User: The target is a phage tail assembly chaperone protein (E, or 41 or 14) from Bacillota, possibly a single domain of it. How does this 94-residue minibinder sit on it?

Target: MFDISLVSKRYFEVKFENGLSLKVEPPKLGVIKKITALSKTRNEDAMDDLAEAVKMILSKNKNGYKVTDEIIDEIDFDQLNEILTAYFEWLAKTKNTPN

Starting design: SPSPNETPEERRARQNRIAILKFEMLELVEKNLGIEEHMNAARERQAEAAENGEELSPDQSLTDEQFAELDAEVDANSAESARKLAQVKALMAQ

This is the structural model for those sequences.
Amino acid sequence: MFDISLVSKRYFEVKFENGLSLKVEPPKLGVIKKITALSKTRNEDAMDDLAEAVKMILSKNKNGYKVTDEIIDEIDFDQLNEILTAYFEWLAKTKNTPN
Amino acid sequence: SPSPNETPEERRARQNRIAILKFEMLELVEKNLGIEEHMNAARERQAEAAENGEELSPDQSLTDEQFAELDAEVDANSAESARKLAQVKALMAQ
């Protein structure tokens, strides 16, 4: 008997190379506003702002896990972009699922 | 993967373009969440007023046409986000 819930429609799932697995909650307006405010300062490299945005997104997880700079610093730019690309793809799919 | 002939400066410029696009996509997510919150609040006000036999002023409600316009804006923002994601994927494949 296979479990039809193997692919969580309510969470974006991320697995890190160190074995950490996070179930990231759907975005809420207040969190997204804080993230988009990062780019409005224009005082930092957009790449550094991207790493902080990914940290804030992943920090809203069901696991109660605090995503630290140490964890994010172990991820290269291509991996950060792969995570965020998958996140946007997940967001697009969940818009067609009314739960 | 990036091209093996890409200079460090070209790589940084490409990575910055990707990051900028990703932030533009997050801004579209923010806009859509705000629009959806606005529509849901209006639906709740209108449903409560109808249950209570109350009349709302035009500035407290949304017409069917206004809901349709907001729904279209959400769809347009989502389509724009999808176009930006395609640009990101193209840049990541260089």
């Amino acid at each position: 008997m296979f479990d039809i819930s193997l692919v969580s429609k309510r969470y974006f799932e991320v697995k890190f190379e160190n074995g950490l697995s996070l179930k990231v909650e759907p975005p809420k307006l207040g969190v997204i506003k804080k993230i988009t405010a990062l780019s409005k300062t224009r005082n930092e490299d957009a790449m550094d702002d991207l790493a902080e945005a990914v940290k804030m997104i992943l920090s809203k997880n069901k696991n109660g896990y605090k995503v630290t700079d140490e964890i994010i610093d172990e991820i290269d730019f291509d991996q950060l972009n792969e995570i965020l690309t998958a996140y946007f793809e997940w967001l697009a799919k969940t818009k067609n699922t009314p739960n | 993967s990036p091209s093996p002939n890409e200079t460090p400066e070209e790589r940084r410029a490409r990575q910055n373009r990707i990051a900028i696009l990703k932030f533009e996509m997050l801004e579209l997510v923010e806009k859509n969440l705000g629009i959806e919150e606005h529509m849901n609040a209006a639906r709740e006000r209108q449903a409560e007023a109808a249950e209570n036999g109350e009349e709302l002023s035009p500035d407290q409600s949304l017409t069917d046409e206004q809901f349709a316009e907001l729904d279209a804006e959400v769809d347009a923002n989502s389509a724009e986000s999808a176009r930006k994601l395609a640009q990101v994927k193209a840049l990541m494949a260089q």

Advisor: The binder's first helix makes most of the contacts. Its Lys22, Phe23 and Leu26 face a largely hydrophobic surface that includes target Leu38, Leu50, Leu84 and Phe88. Toward one end, binder Gln15 meets target Met47 and Phe77; toward the other, binder Val29, Glu30 and Leu33 surround target Ile32. The second helix adds contacts with target Asn81, Thr85 and Glu89.

All structures and outcomes here come from computational predictions of the interface, not from measurements.

User: Does the binder hold the target more or less avidly with glycine in place of Ala19?

Advisor: Less avidly, by prediction, so the starting design remains the current lead. Alanine rests against target Ala46, whereas glycine only grazes target Ala46 and Leu50. Losing the methyl group probably leaves a gap, and glycine may also destabilize the helix.

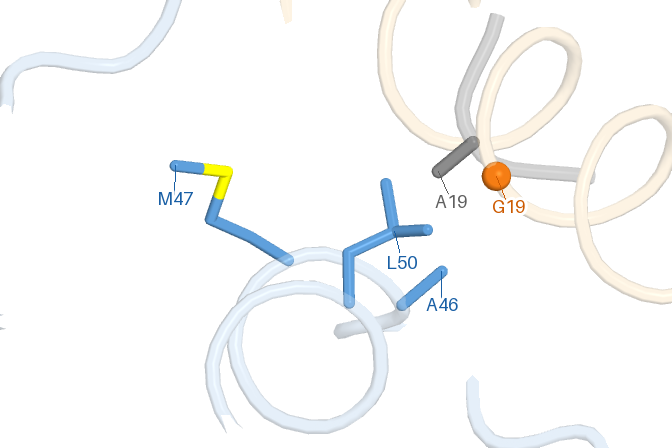
Glycine in place of binder Ala19, with the old residue gray, the new one orange, and target Ala46, Met47 and Leu50 blue. In every panel, a dashed line is a polar contact in that particular model; the description keeps to bonds found in a majority of the models.

User: Does phenylalanine in place of Leu26 improve binding?

Advisor: Yes, predicted binding improves, and this design becomes the current lead. Leucine contacts only target Phe88, while the ring also reaches target Ile35, Ala53, Ile57 and Leu84. Binder Val29 gains contact with target Phe88 too. The larger side chain appears to fill a hydrophobic pocket that leucine leaves partly empty.

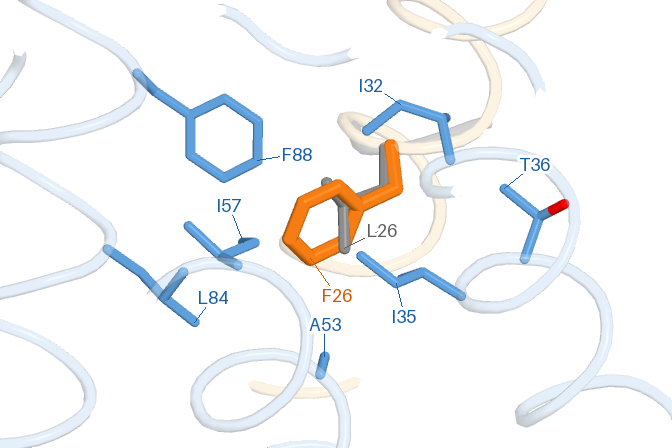
Phenylalanine in place of binder Leu26, among target Ile35, Ala53, Ile57, Leu84 and Phe88.

User: What do leucine in place of Phe26 and leucine in place of Ser61 do to the interaction?

Advisor: They loosen the modelled interaction. Binder position 26 again contacts only target Phe88. Position 61, in a binder loop, has no lasting target contact with either side chain, so the missing ring is the likely cause.

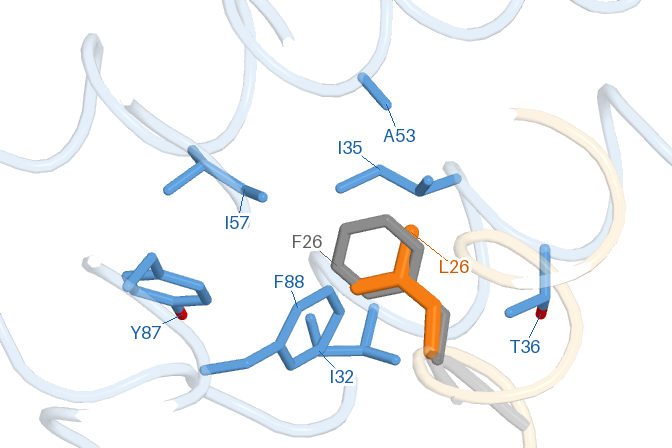
Leucine in place of binder Phe26, near target Ile35, Ala53, Ile57 and Phe88.

User: Is binding more or less avid with methionine in place of Glu44?

Advisor: About equally avid in the prediction, so the mutation is not kept. This position lies farther along the first helix, where neither side chain engages the target.

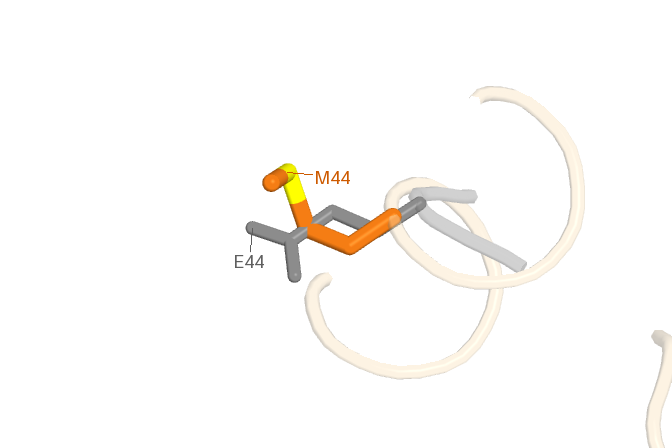
Methionine in place of binder Glu44, with no target residue close enough to draw.

User: Do asparagine in place of Phe26 and glutamate in place of Met92 improve on the current lead?

Advisor: No, predicted binding declines sharply. The binder cannot be placed reliably, so its new contacts are unknown. A small polar amide probably suits the ring's hydrophobic pocket poorly, but replacing binder Met92, which lies against target Asn81, may contribute.

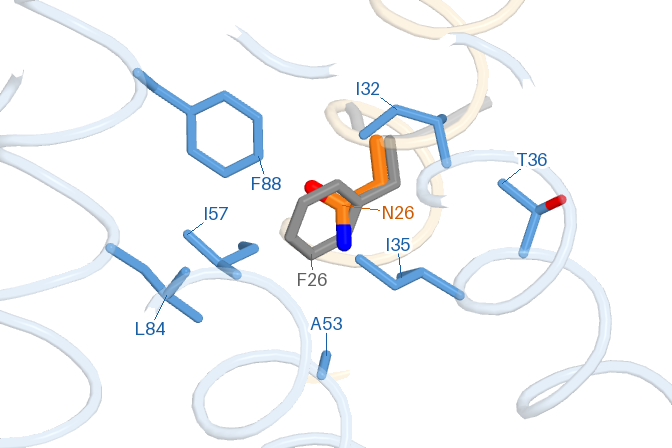
Asparagine in place of binder Phe26, laid onto the earlier design's pose beside target Ile35, Ile57, Leu84 and Phe88.

User: Say what happens with tyrosine in place of Val29, aspartate in place of Glu30 and tyrosine in place of Glu37.

Advisor: The predicted interaction loosens greatly. Binder Tyr29 keeps target Ile32 but trades target Phe88 for Pro27 and Leu91. The shorter binder Asp30 forms a salt bridge with target Lys33 but loses the hydrogen bond to target Thr36, and binder Tyr37 gives up a faint contact with target Leu29. Binder Phe26 and Leu33 also lose target Ala53 and Pro27, respectively. No single mutation can be blamed.

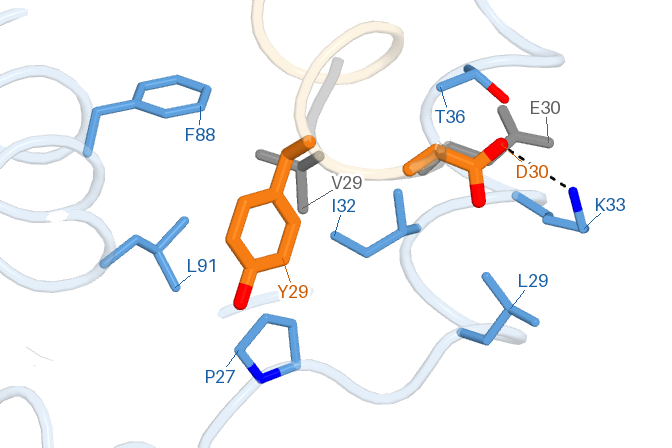
Tyrosine in place of binder Val29 and aspartate in place of Glu30, near target Pro27, Ile32, Lys33, Thr36 and Leu91.

User: Does leucine in place of Gln15 make binding more or less avid?

Advisor: It is expected to be about equally avid. Contact at this position shifts from target Phe77 to Met47. Binder Leu85 picks up target Phe88 as binder Val29 loses it, and binder Ile18 leaves target Phe77. These exchanges may cancel out, and the current lead stands.

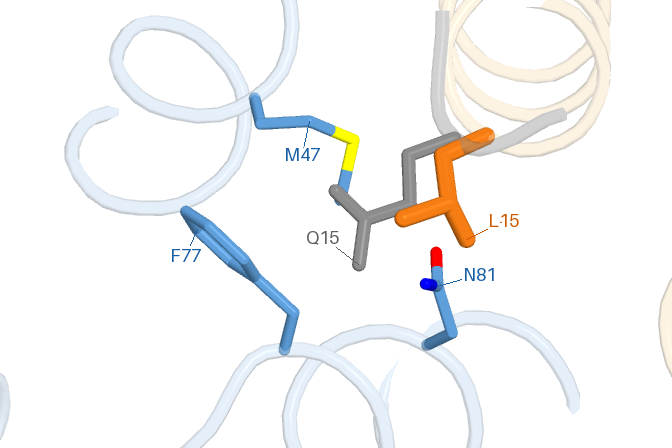
Leucine in place of binder Gln15, beside target Met47, Phe77 and Asn81.

User: Does binding improve with threonine in place of Phe26 and tyrosine in place of Leu85?

Advisor: No, computed binding declines steeply, and no dependable arrangement of the complex emerges. Threonine is probably too small and polar to replace the ring. A bulky tyrosine where binder Leu85 meets target Thr85 could also interfere.

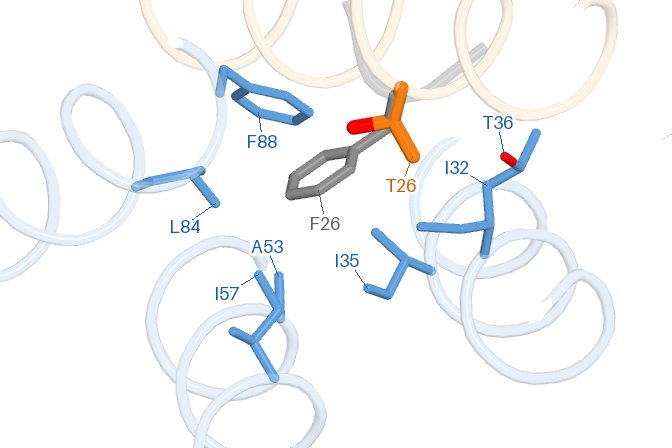
Threonine in place of binder Phe26, with target Ile35, Ala53, Ile57, Leu84 and Phe88.

User: What does serine in place of Arg11 do?

Advisor: Nothing notable; the predicted interaction holds. Neither residue, early in the first helix, keeps a consistent target contact. Binder Glu37 settles against target Leu29 without evident benefit, and the arginine stays.

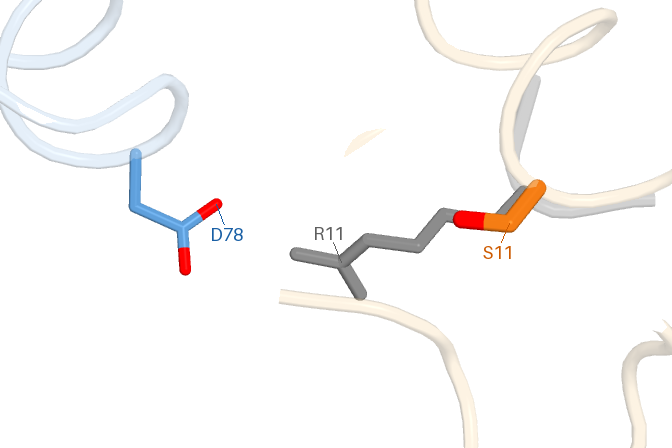
Serine in place of binder Arg11, near target Asp78.

User: Is the design with glycine in place of Ser78 more or less avid?

Advisor: About equally avid, as modelled. This serine in the second helix only brushes target Lys95, so glycine seems to lose little by dropping that contact. The current lead is unchanged.

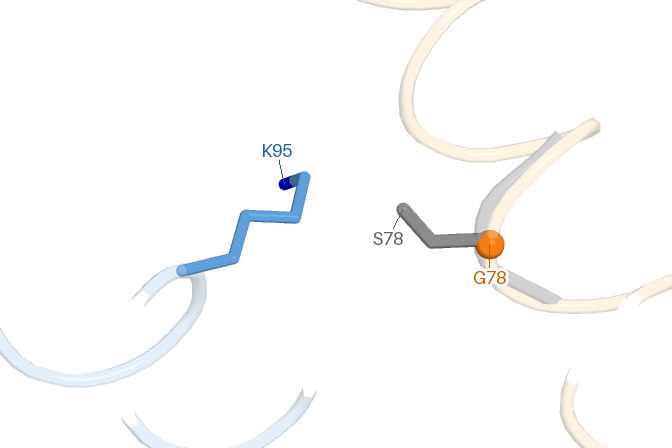
Glycine in place of binder Ser78, near target Lys95.

User: Do tyrosine in place of Glu37, isoleucine in place of Leu85 and leucine in place of Met92 improve binding?

Advisor: No, predicted binding declines. Binder Tyr37 loses the glancing contact with target Leu29, binder Ile85 meets target Phe88 instead of Thr85, and binder Leu92 retains target Asn81. Isoleucine branches close to the backbone and may fit the second helix less well, but the three effects cannot be separated.

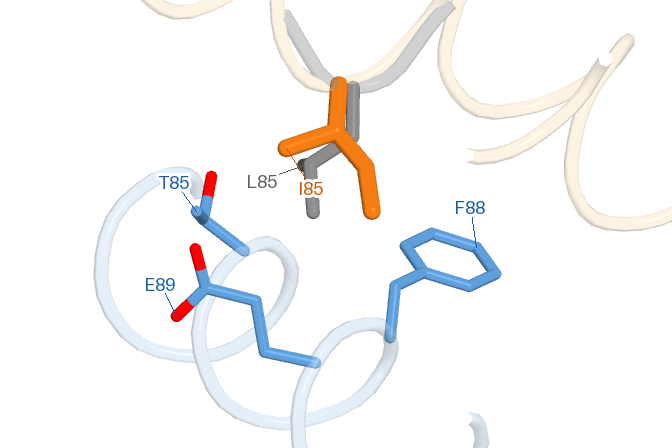
Isoleucine in place of binder Leu85, beside target Thr85, Phe88 and Glu89.

User: Say what valine in place of Gln15 does to the interaction.

Advisor: The modelled interaction holds, and the mutation is not carried forward. Valine lies against target Phe77 as glutamine does, while binder Ala19 gains target Leu50. This position seems to tolerate both polar and nonpolar side chains.

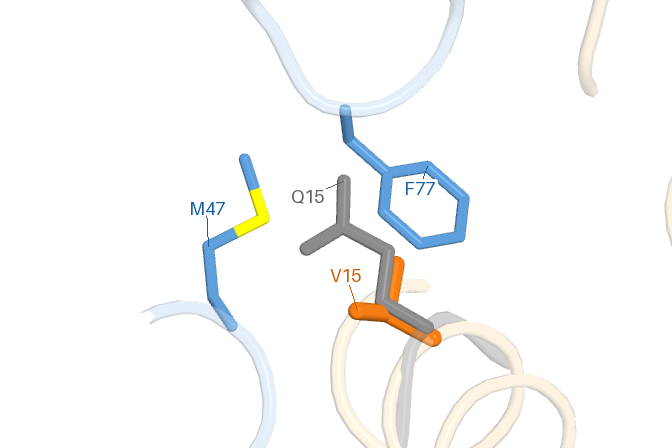
Valine in place of binder Gln15, beside target Met47 and Phe77.

User: With leucine in place of Ile18 and methionine in place of Leu33, is binding more or less avid?

Advisor: About equally avid by prediction, so neither is kept. Binder Leu18 adds target Asn81 to Phe77, and binder Met33 exchanges target Pro27 for Lys28. Binder Phe26 trades target Ala53 for Ile32, while binder Lys89 nestles against target Glu89. These conservative mutations apparently rearrange the packing without improving it.

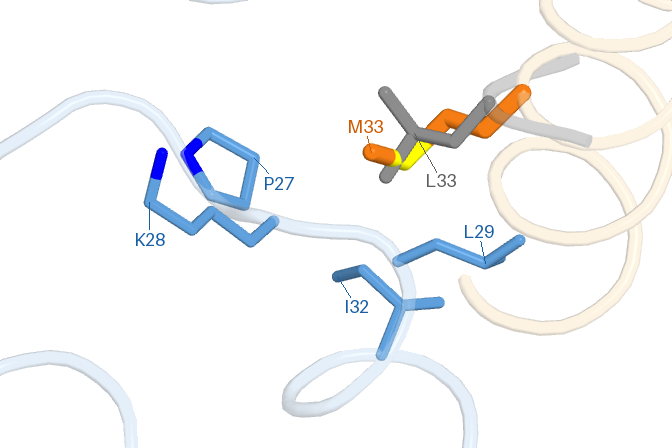
Methionine in place of binder Leu33, beside target Pro27, Lys28, Leu29 and Ile32.

User: Does phenylalanine in place of Leu33 improve on the current lead?

Advisor: No, binding is predicted to decline. The ring meets target Pro27, Leu29 and Ile32, just as leucine does. Binder Phe26 loses target Ala53, but that also happens in the previous design without penalty, so the contacts do not explain the decline.

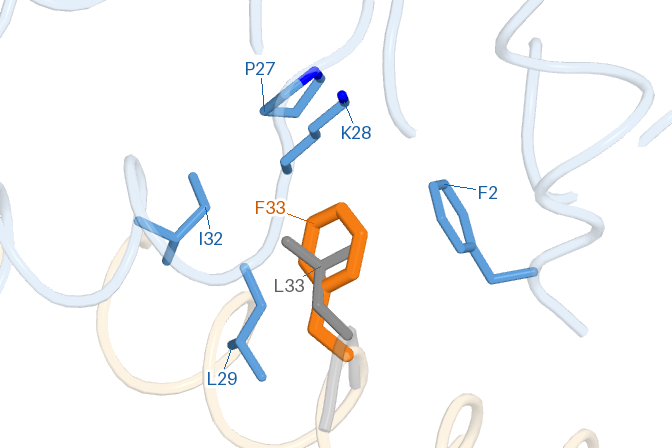
Phenylalanine in place of binder Leu33, near target Phe2, Pro27, Leu29 and Ile32.

User: What do methionine in place of Gln15 and histidine in place of Lys22 do?

Advisor: They tighten the predicted interaction, and both join Phe26 in the current lead. Binder Met15 spans target Met47 and Phe77. Binder His22 keeps target Leu50, Leu84 and Phe88, and a hydrogen bond to target Asn81 replaces lysine's bonds to that residue's backbone and to target Thr85. Binder Phe26 shifts from target Ala53 to Ile32. A mostly uncharged ring may suit these hydrophobic neighbors better than lysine, though either mutation could supply the gain.

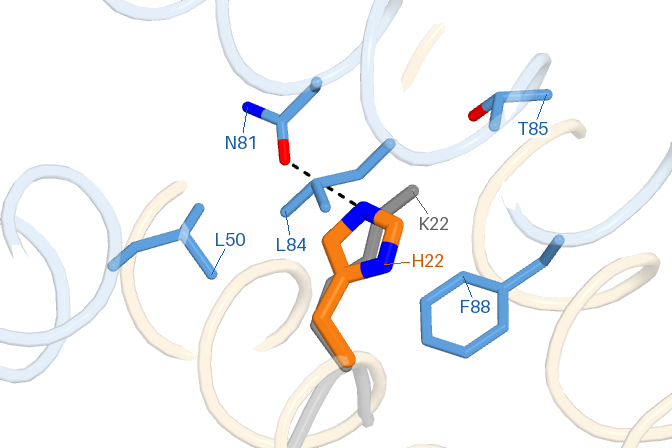
Histidine in place of binder Lys22, among target Leu50, Asn81, Leu84, Thr85 and Phe88.

User: Does tyrosine in place of Arg11 make binding more or less avid?

Advisor: Computed binding is about equally avid, so arginine remains. Tyrosine leans on target Asp78, which arginine only skims, and the backbone of binder Ser1 forms a hydrogen bond to that aspartate. Binder Ile18 loses target Phe77, perhaps offsetting these peripheral gains.

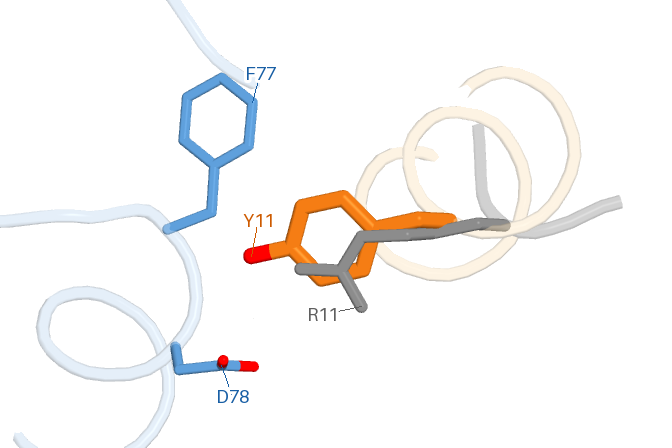
Tyrosine in place of binder Arg11, beside target Phe77 and Asp78.

User: Does binding improve with lysine in place of His22 and leucine in place of Phe26?

Advisor: No, predicted binding falls far below that of the current lead. Binder Lys22 forms hydrogen bonds with target Asn81 and Thr85, and binder Arg11 gains a salt bridge to target Asp78. However, binder Leu26 reaches only target Phe88, and binder Ile18 and Val29 lose target Phe77 and Phe88, respectively. The added polar contacts seem unable to make up for the lost packing.

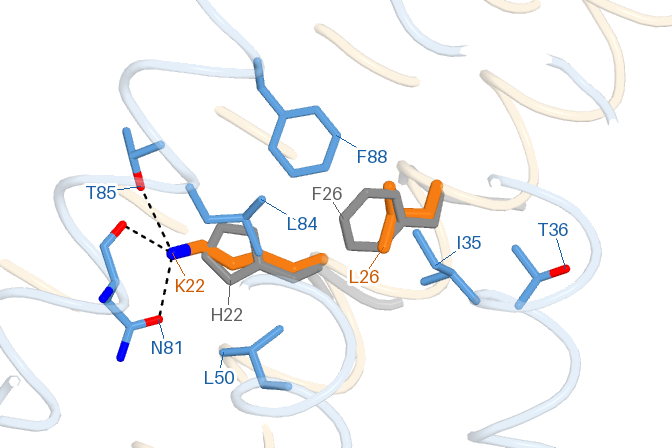
Lysine in place of binder His22 and leucine in place of Phe26, near target Ile35, Leu50, Asn81, Thr85 and Phe88.

User: Say what happens with leucine in place of Met15, phenylalanine in place of His22 and proline in place of Asp64.

Advisor: The modelled interaction tightens, making this design the current lead. Binder Phe22 gives up histidine's hydrogen bond but fits against target Leu50, Asn81, Leu84, Thr85 and Phe88. Binder Leu15 keeps target Met47 and Phe77, while Pro64, in the binder's second helix, stays out of the interface as aspartate does. Binder Asn16 gains a hydrogen bond to the backbone of target Ala46, and binder Ile18 loses target Phe77. The more hydrophobic ring is a plausible cause, but no design isolates it.

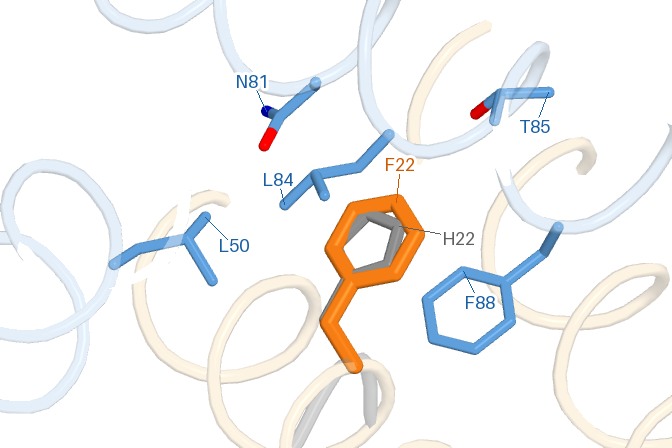
Phenylalanine in place of binder His22, among target Leu50, Asn81, Leu84, Thr85 and Phe88.

User: Which design is best overall?

Advisor: That last one, which carries Leu15, Phe22, Phe26 and Pro64. Its interface is modelled with confidence, and its predicted binding is far better than the starting design's.

Final design: SPSPNETPEERRARLNRIAILFFEMFELVEKNLGIEEHMNAARERQAEAAENGEELSPDQSLTPEQFAELDAEVDANSAESARKLAQVKALMAQ

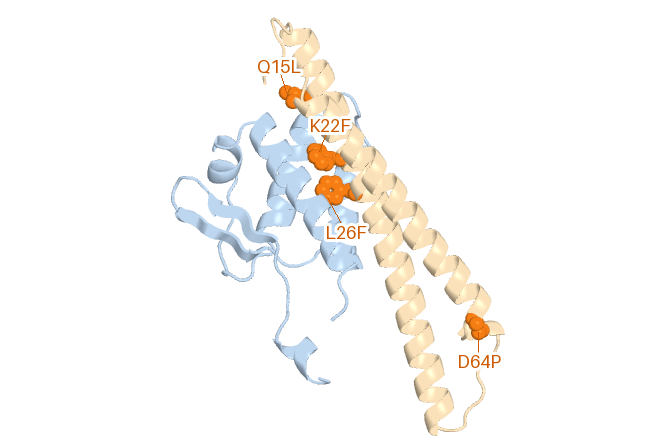
The whole final complex, with the target pale blue, the binder pale orange, and side chains that differ from the start as orange spheres.

User: What does this target want from a binder?

Advisor: The predictions favor a helix with an aromatic center. The clearest preference is phenylalanine at binder position 26, reaching target Ile35, Ile57, Leu84 and Phe88. Phenylalanine also appears suitable at 22, though it arrives with other mutations. Binder Phe23, never varied, covers the neighboring surface around target Leu38 and Leu50.

Around that center, the favored binder keeps alanine at 19, valine at 29, leucine at 33, and a glutamate at 30 that hydrogen-bonds to target Thr36. Its Leu85, Lys89 and Met92 add support from the second helix. Binder position 15 accepts several side chains, and the mutations at 11, 44 and 78 change little.

The predictions argue against glycine at binder position 19, phenylalanine at 33, the combined changes at 29, 30 and 37 or at 37, 85 and 92, and, most consistently, designs with a smaller or polar side chain at 26.